# Side chains at the interface of a minibinder and molybdopterin adenylyltransferase

Our target is a bacterial molybdopterin adenylyltransferase.

Target sequence: MKAAVLTVSDSCAAGSRVDESGPAIVKRLTDAGWTIEETTIVPDEQVEIAGILEQWSMERHVNAIITTGGTGFSPRDVTPEATLSVVDRRAPGISEAIRLYGLNKGVPTACLSRAEAGLRATTLIVNLPGSLKAVQDGMDVLIPLLPHALEMIAGKGH

Starting minibinder: MTPEEAFEELAEEFEEIFEKHPDEPEKEFMKRLRERARKFIEFLQDLEPLSEEDREERKEYYRRLVRAYIGVRRKYRRLKRRRR

Structure prediction before any mutation:
């Protein structure tokens, strides 16, 4: 199973901050047996985010893309909009489960995430918030789900 | 203004940015493209909610934007490599 990881951050893209969230996602995926096809960092620009999502799904054919950052309420936070502009079908239950997990752990601000999830052809795209804590919580939910989701996308279990 | 007219204007402006600024540093060149791309995205976002058919058409304009953006960026980078 191949994954790719996209960090969305103006400061990381400019080199003024070191990305910790992207590598944390990579570690969780590799520990679970995933192959990492590519990682990259882009600024909070919809055209940049959408371009990477399209390329990784339609040219690289990765099974999953995990994004981190750009899911809050800032005017610069556009990762959900970029994701919706790319996907063919939404998978809102995944994002809802991640928010609920945070609420159940006593993180009331989990509901302020505008994260989305969806499918572009055979690729699953899932947004995570930017903080390391939120990334770890999101991966706690996502790691167990991914094998079944990919089986369904491949037409297994129909 | 229709989405097609707006996209044609965007595509023309992407080419004008390339023609007027082919030698400027990549960071500044990309800033121009990103600012223009944001204007087109705002235009699409300001359109009133429409039928499901119109929403699918709007998605195609997002994809056309991405292809146009990548195309001009590739052309700039190719030219920069030749002149280095």
């Amino acid at each position: 199973m191949k994954a790719a990881v996209l960090t969305v951050s103006d400061s990381c893209a400019a080199g003024s901050r070191v990305d910790e969230s992207g590598p944390a996602i990579v570690k969780r995926l590799t520990d679970a047996g995933w192959t990492i096809e590519e990682t990259t960092i882009v600024p909070d620009e919809q055209v940049e985010i959408a371009g990477i999502l399209e390329q990784w799904s339609m040219e690289r054919h990765v099974n999953a893309i995990i994004t981190t950052g750009g899911t809050g309420f800032s005017p610069r936070d556009v990762t959900p909009e970029a994701t919706l502009s790319v996907v063919d079908r939404r998978a809102p239950g995944i994002s809802e489960a991640i928010r609920l997990y945070g609420l159940n752990k006593g993180v009331p601000t989990a509901c302020l995430s505008r994260a989305e999830a969806g499918l572009r052809a055979t690729t699953l795209i899932v947004n995570l918030p930017g903080s390391l804590k939120a990334v770890q919580d999101g991966m706690d939910v996502l790691i167990p789900l991914l094998p079944h989701a990919l089986e369904m996308i491949a037409g297994k279990g129909h | 203004m229709t989405p097609e007219e707006a996209f044609e204007e965007l595509a023309e402006e992407f080419e004008e940015i390339f023609e007027k600024h082919p030698d400027e540093p990549e960071k500044e060149f990309m800033k121009r493209l990103r600012e223009r791309a944001r204007k087109f995205i705002e235009f699409l976002q300001d359109l009133e909610p429409l039928s499901e058919e119109d929403r699918e058409e709007r998605k195609e304009y997002y994809r056309r934007l991405v292809r146009a953006y990548i195309g001009v960026r590739r052309k700039y980078r190719r030219l920069k490599r030749r002149r280095r």

All the structures and outcomes we will discuss are computed, with effects on binding judged from modelled complexes rather than measured.

## Across the interface, from the target's D88 to its E45

We begin in the binder's third helix with R63H, which is predicted to bind far more weakly than the starting design. The arginine forms a salt bridge with the target's D88 and a hydrogen bond to the backbone of its V86, despite lying near the target's positively charged R120. Histidine only grazes the target's E54, S85 and R120. Being shorter and mostly uncharged, it probably cannot do the arginine's job.

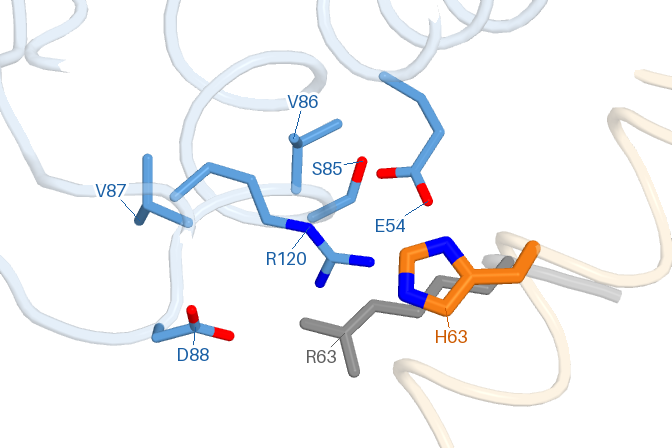
R63H is shown near the target's E54, S85, V86, V87, D88 and R120, with the old side chain in gray, the new one in orange and target residues in blue. These views use one predicted model apiece and draw its polar contacts as dashes; the discussion ignores those that don't recur across predictions.

One turn along the same helix, V66A comes out behind in the prediction. Valine rests against the target's A50, and so does alanine, while the binder's R63 picks up contacts with the target's V86, V87 and R120. The contacts alone do not explain the setback, though alanine does offer less nonpolar surface to bury.

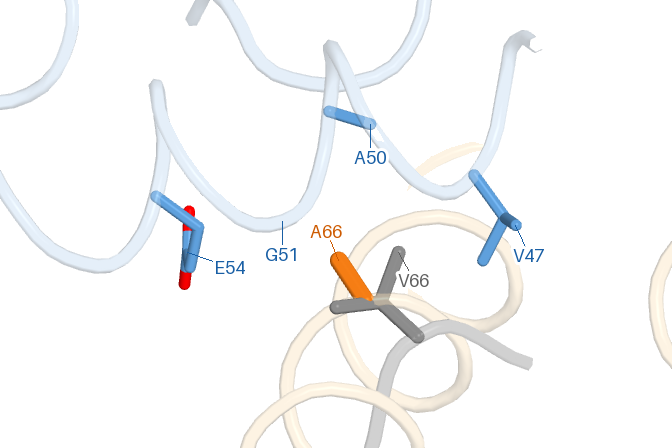
V66A is shown with the target's V47, A50, G51 and E54.

Over in the binder's second helix, R38M is predicted to diminish binding sharply. The arginine pairs with the target's E45, with the target's R76 close by. With methionine, the binder cannot be placed reliably on the target, so we have no new contacts to read. Methionine is long and flexible but neutral, which suggests that the charge pair matters.

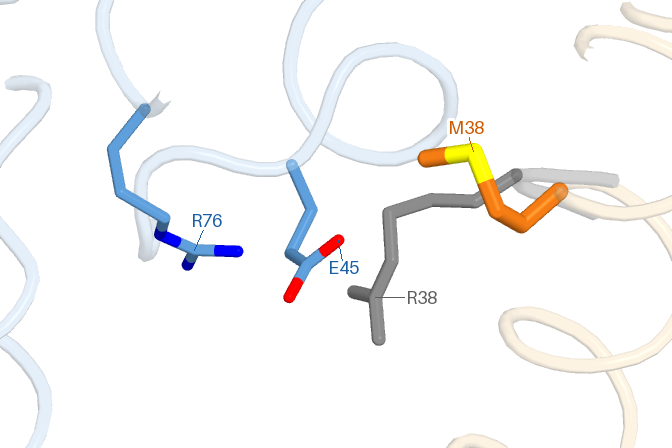
R38M is shown with the target's E45 and R76.

Now take V66Y, which ranks about level with the starting design. Where valine touches the target's A50, tyrosine spreads over V47, A50, S85 and V86 and hydrogen bonds to Q46 and S85. Elsewhere, the binder's R63 meets the target's R120, its I70 meets G51, and its R74 forms a salt bridge with E59. Notice that a richer set of contacts need not mean a better prediction. We keep the valine.

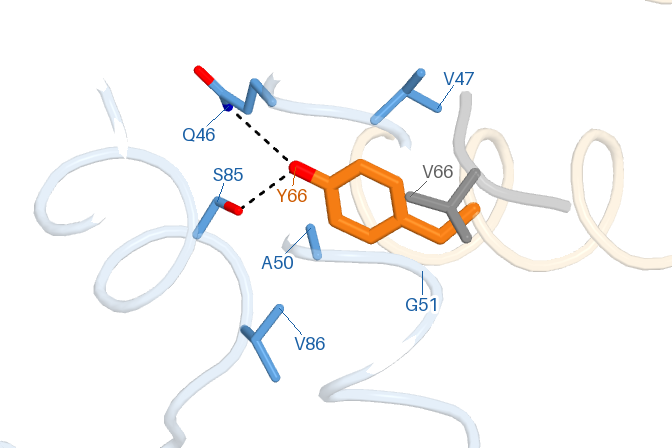
V66Y is shown with the target's Q46, V47, A50, G51, S85 and V86.

## The target's V47 and the backbone at V87

The variant L65R, in the third helix, underperforms badly in silico. The binder's leucine lies against the target's V47, a natural pairing of greasy side chains. With arginine, no trustworthy arrangement of the complex emerges. A plausible reading is that this spot needs a hydrophobic partner and has little use for a charge.

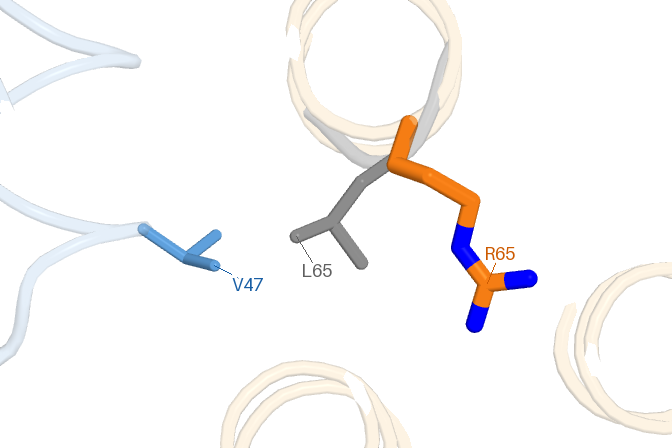
L65R is shown with the target's V47.

Earlier in that helix, K59S ranks far worse than the starting design. The binder's lysine reaches out to donate a hydrogen bond to the backbone of the target's V87. With serine, the binder's position on the target becomes uncertain. Serine can donate a hydrogen bond too, but it is presumably much too short to span this gap.

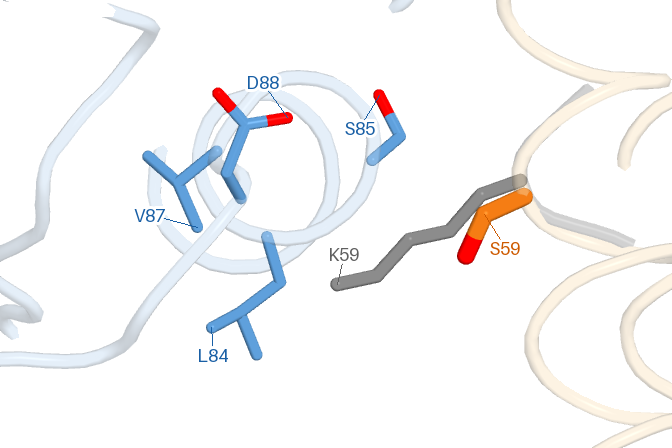
K59S is shown with the target's L84, S85, V87 and D88.

With L65A, the binder is predicted to bind much more weakly. Alanine gives up the leucine's contact with the target's V47 and finds no lasting replacement. A new hydrogen bond from the binder's Y62 to the target's Q46 does not make up the difference. Taking arginine and alanine together, we can infer that position 65 needs both nonpolar character and enough size to reach V47.

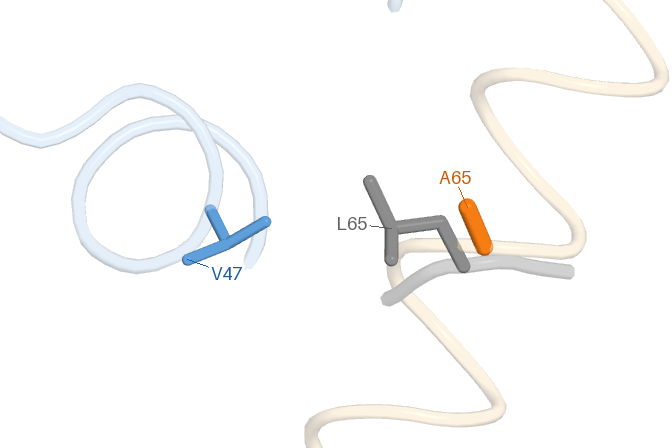
L65A is shown with the target's V47.

## Where the binder's second helix meets the target

R38K comes out behind in the prediction, though by less than methionine does. Like arginine, lysine forms a salt bridge with the target's E45 and sits near its R76. The differences lie elsewhere. The binder's Y69 loses a hydrogen bond and its R73 a salt bridge, both with the target's E48, while its R63, V66 and I70 gain contacts with V87, E54 and G51 respectively. Charge seems to be only part of the requirement at position 38, and arginine's broad, flat tip may seat the binder better.

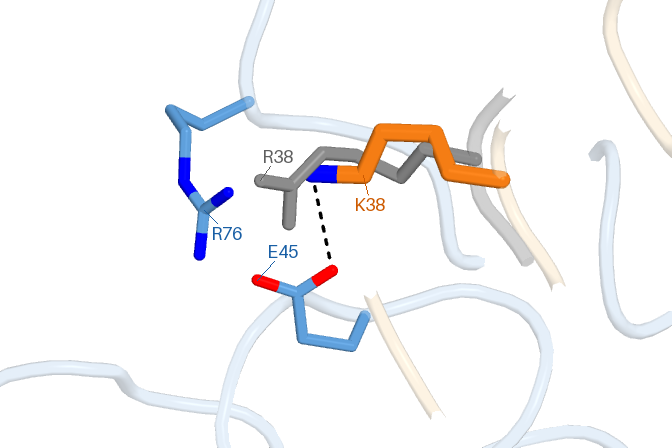
R38K is shown with the target's E45 and R76.

A turn earlier, R34F is predicted to boost binding. The arginine leans on the target's E45 and E48 and forms a salt bridge with E48. Phenylalanine gives up that bridge but keeps touching both glutamates, and extends to the target's P43 and V47. The binder's K59 also gains a hydrogen bond to the backbone of the target's L84, while its V66 meets E54 and its I70 meets G51.

The gain may come from the ring, from the removal of arginine, or from these shifts along the interface, and this comparison cannot separate them. We carry R34F forward in the best design so far.

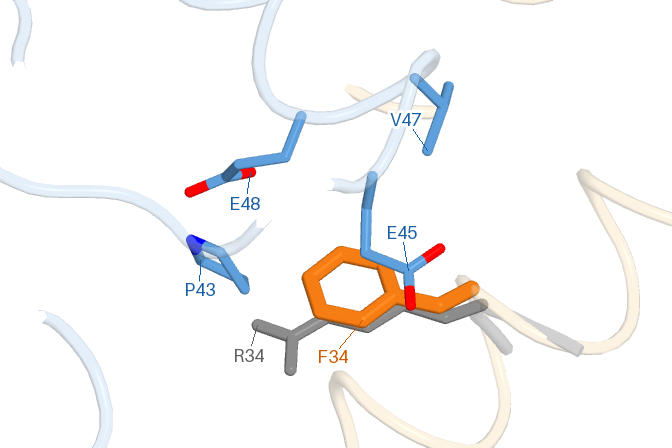
R34F is shown with the target's P43, E45, V47 and E48.

On that background, A37V ranks much worse. Both alanine and valine touch the target's V47. With valine, however, the binder's L65 loses its own contact with V47, its V66 leaves E54, and its K59 loses the bond to L84. The likely explanation is crowding, with a branched side chain in a tight spot holding the third helix slightly away from the target.

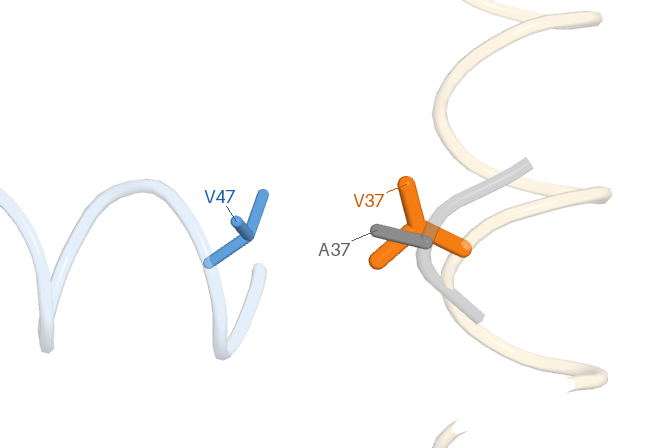
A37V is shown with the target's V47.

## Along the third helix, beside the target's E48 to Q55

I70V is predicted to diminish binding greatly. In the best design so far, this isoleucine lies across the target's G51, E54 and Q55. Valine, just one carbon smaller, keeps no consistent hold on the target. The binder's K59 also loses its bond to the target's L84, its V66 its contact with E54, and its R73 a hydrogen bond to Q55. Glycine leaves a hollow on a helix surface, and isoleucine may have just the reach to fill it.

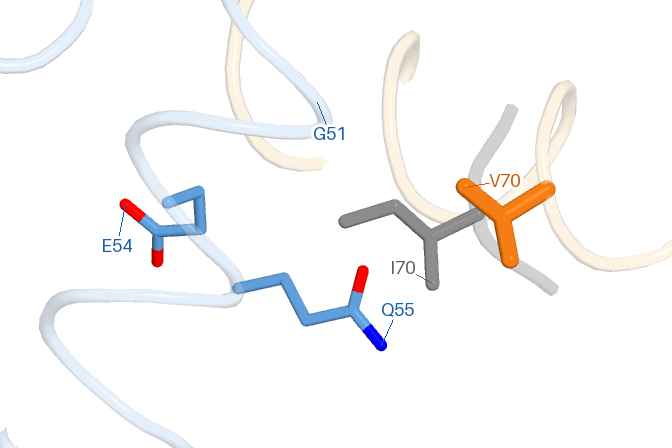
I70V is shown with the target's G51, E54 and Q55.

Next comes R73K, which outperforms the best design so far in silico. The arginine makes a salt bridge with the target's E48 and a hydrogen bond to its Q55, and lysine keeps only the salt bridge. The contacts do not tell us why that is favored. Recall that the same exchange ranks worse at position 38, so these two cations are not interchangeable. R73K joins R34F in the best design so far.

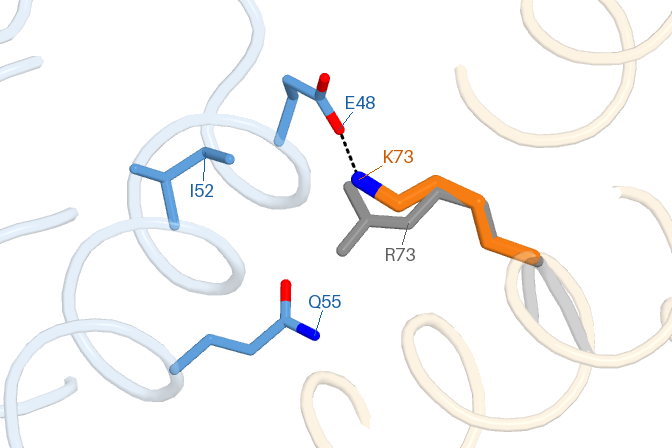
R73K is shown with the target's E48, I52 and Q55.

G71H leaves the prediction essentially unchanged. Neither the binder's glycine nor the histidine makes a persistent contact with the target, as we would expect for a position outside the binding face. The glycine stays.

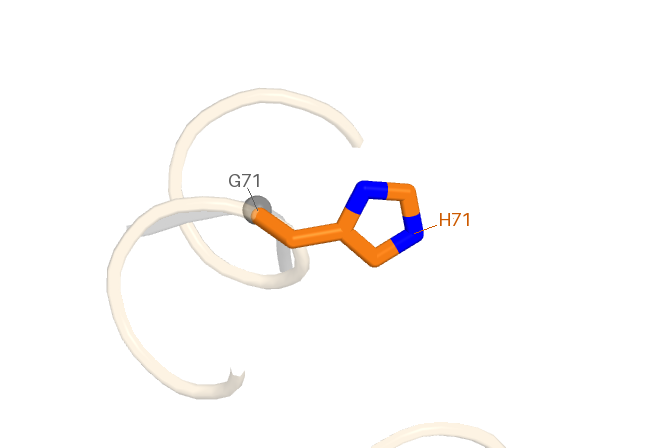
G71H is shown with no target residue close enough to be drawn.

The variant Y69F is predicted to bind about as tightly as the best design so far. The binder's tyrosine lies against the target's V47 and E48, and its hydroxyl hydrogen bonds to E48. Phenylalanine keeps the ring contacts and loses that bond. The hydroxyl therefore seems to add little, perhaps because water can satisfy the glutamate just as well. We leave the tyrosine in place.

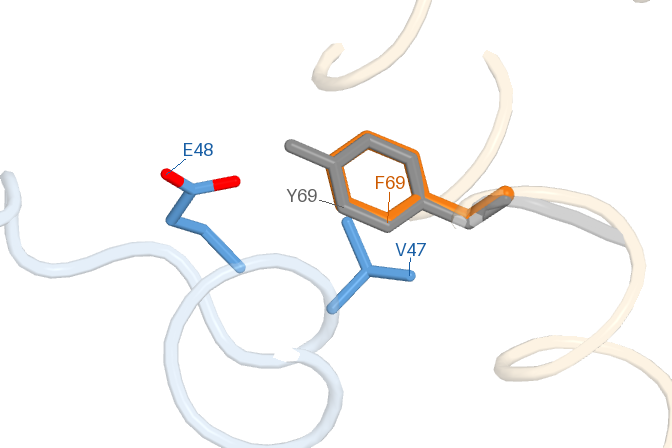
Y69F is shown with the target's V47 and E48.

## The target's helix face, from E45 to E54

Back in the second helix, F34D comes out roughly even in the prediction. Aspartate loses the ring's contacts with the target's P43 and V47, and puts a negative charge against its E45 and E48. The binder's Y69 loses its hydrogen bond to E48 and its K73 loses its salt bridge, while its M30 gains a contact with E48 and its Y69 one with G51.

We might expect a penalty, and the contacts do not explain its absence. This cautions us against crediting the earlier gain to aromatic packing alone, since phenylalanine and aspartate have little in common besides replacing arginine. We keep F34.

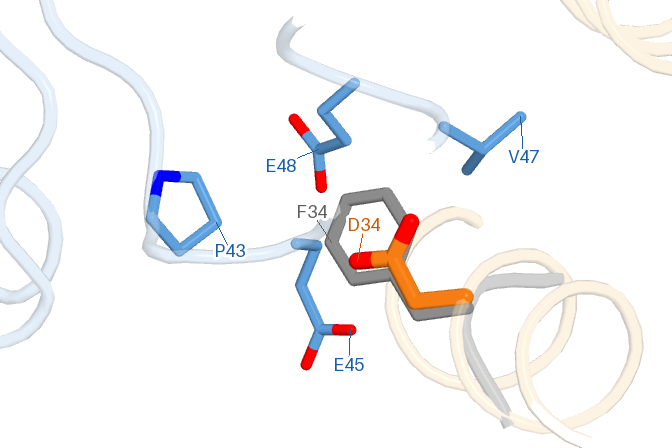
F34D is shown with the target's P43, E45, V47 and E48.

V66A, now made alongside F34 and K73, again underperforms in silico. Here the binder's valine touches both A50 and E54 of the target, and alanine reaches only A50. The binder's R67 gains a salt bridge with E54 and its R63 a contact with R120, but its K59 loses the bond to L84. Seeing the same outcome on two backgrounds supports the idea that alanine fills this space poorly.

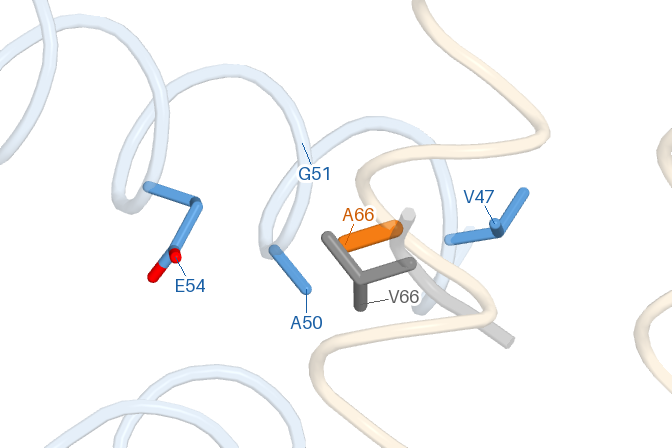
V66A is shown with the target's V47, A50, G51 and E54.

At the same position, V66L is predicted to bind far more weakly than the best design so far. Leucine touches the target's A50 and E54 just as valine does, but the binder's R63 loses a hydrogen bond to the backbone of the target's V87, and its I70 loses contact with E54. Size alone cannot be the reason, since the larger tyrosine is tolerated in the starting design. Shape is a better guess: leucine may disturb its neighbors, whereas tyrosine finds room toward the target's S85 and V86.

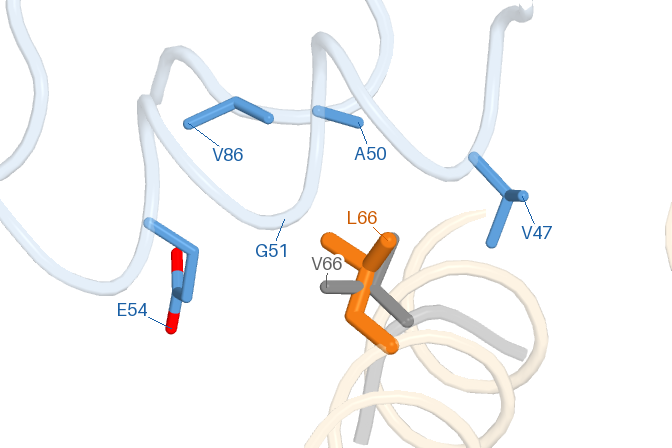
V66L is shown with the target's V47, A50, G51, E54 and V86.

## What this target wants

The best design overall carries R34F and R73K. It is predicted to bind more tightly than the starting design, and its interface is modelled with confidence.

Final minibinder: MTPEEAFEELAEEFEEIFEKHPDEPEKEFMKRLFERARKFIEFLQDLEPLSEEDREERKEYYRRLVRAYIGVKRKYRRLKRRRR

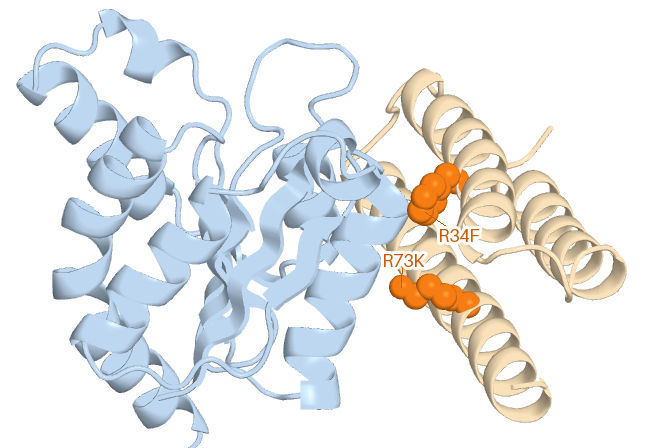
The whole final complex is shown with the target in pale blue, the binder in pale orange and the side chains that differ from the start as orange spheres.

The predictions favor a closely fitted nonpolar center against the target's helix at V47, A50 and G51. On the binder, that means a small alanine at 37, leucine at 65, valine at 66 and isoleucine at 70. Tyrosine is tolerated at 66, and either tyrosine or phenylalanine serves at 69. The binder's I41 and Y62 touch the target's Q46 and S85, but are never varied.

Around that center, the predictions favor long, positively charged side chains: arginine at 38 for the target's E45, lysine at 59 for the backbone at L84 and V87, arginine at 63 for D88 and the nearby backbone, and lysine at 73 for E48. Position 34 is more permissive, with phenylalanine preferred to arginine and aspartate about level with phenylalanine. Position 71 appears to matter little.

The edits to avoid, according to these predictions, are those that shorten or neutralize the charged side chains at 38, 59 and 63, shrink the nonpolar ones at 65, 66 and 70, or introduce valine at 37, arginine at 65 or leucine at 66. On this surface, the fit of a side chain appears to be a better guide than how many contacts it makes.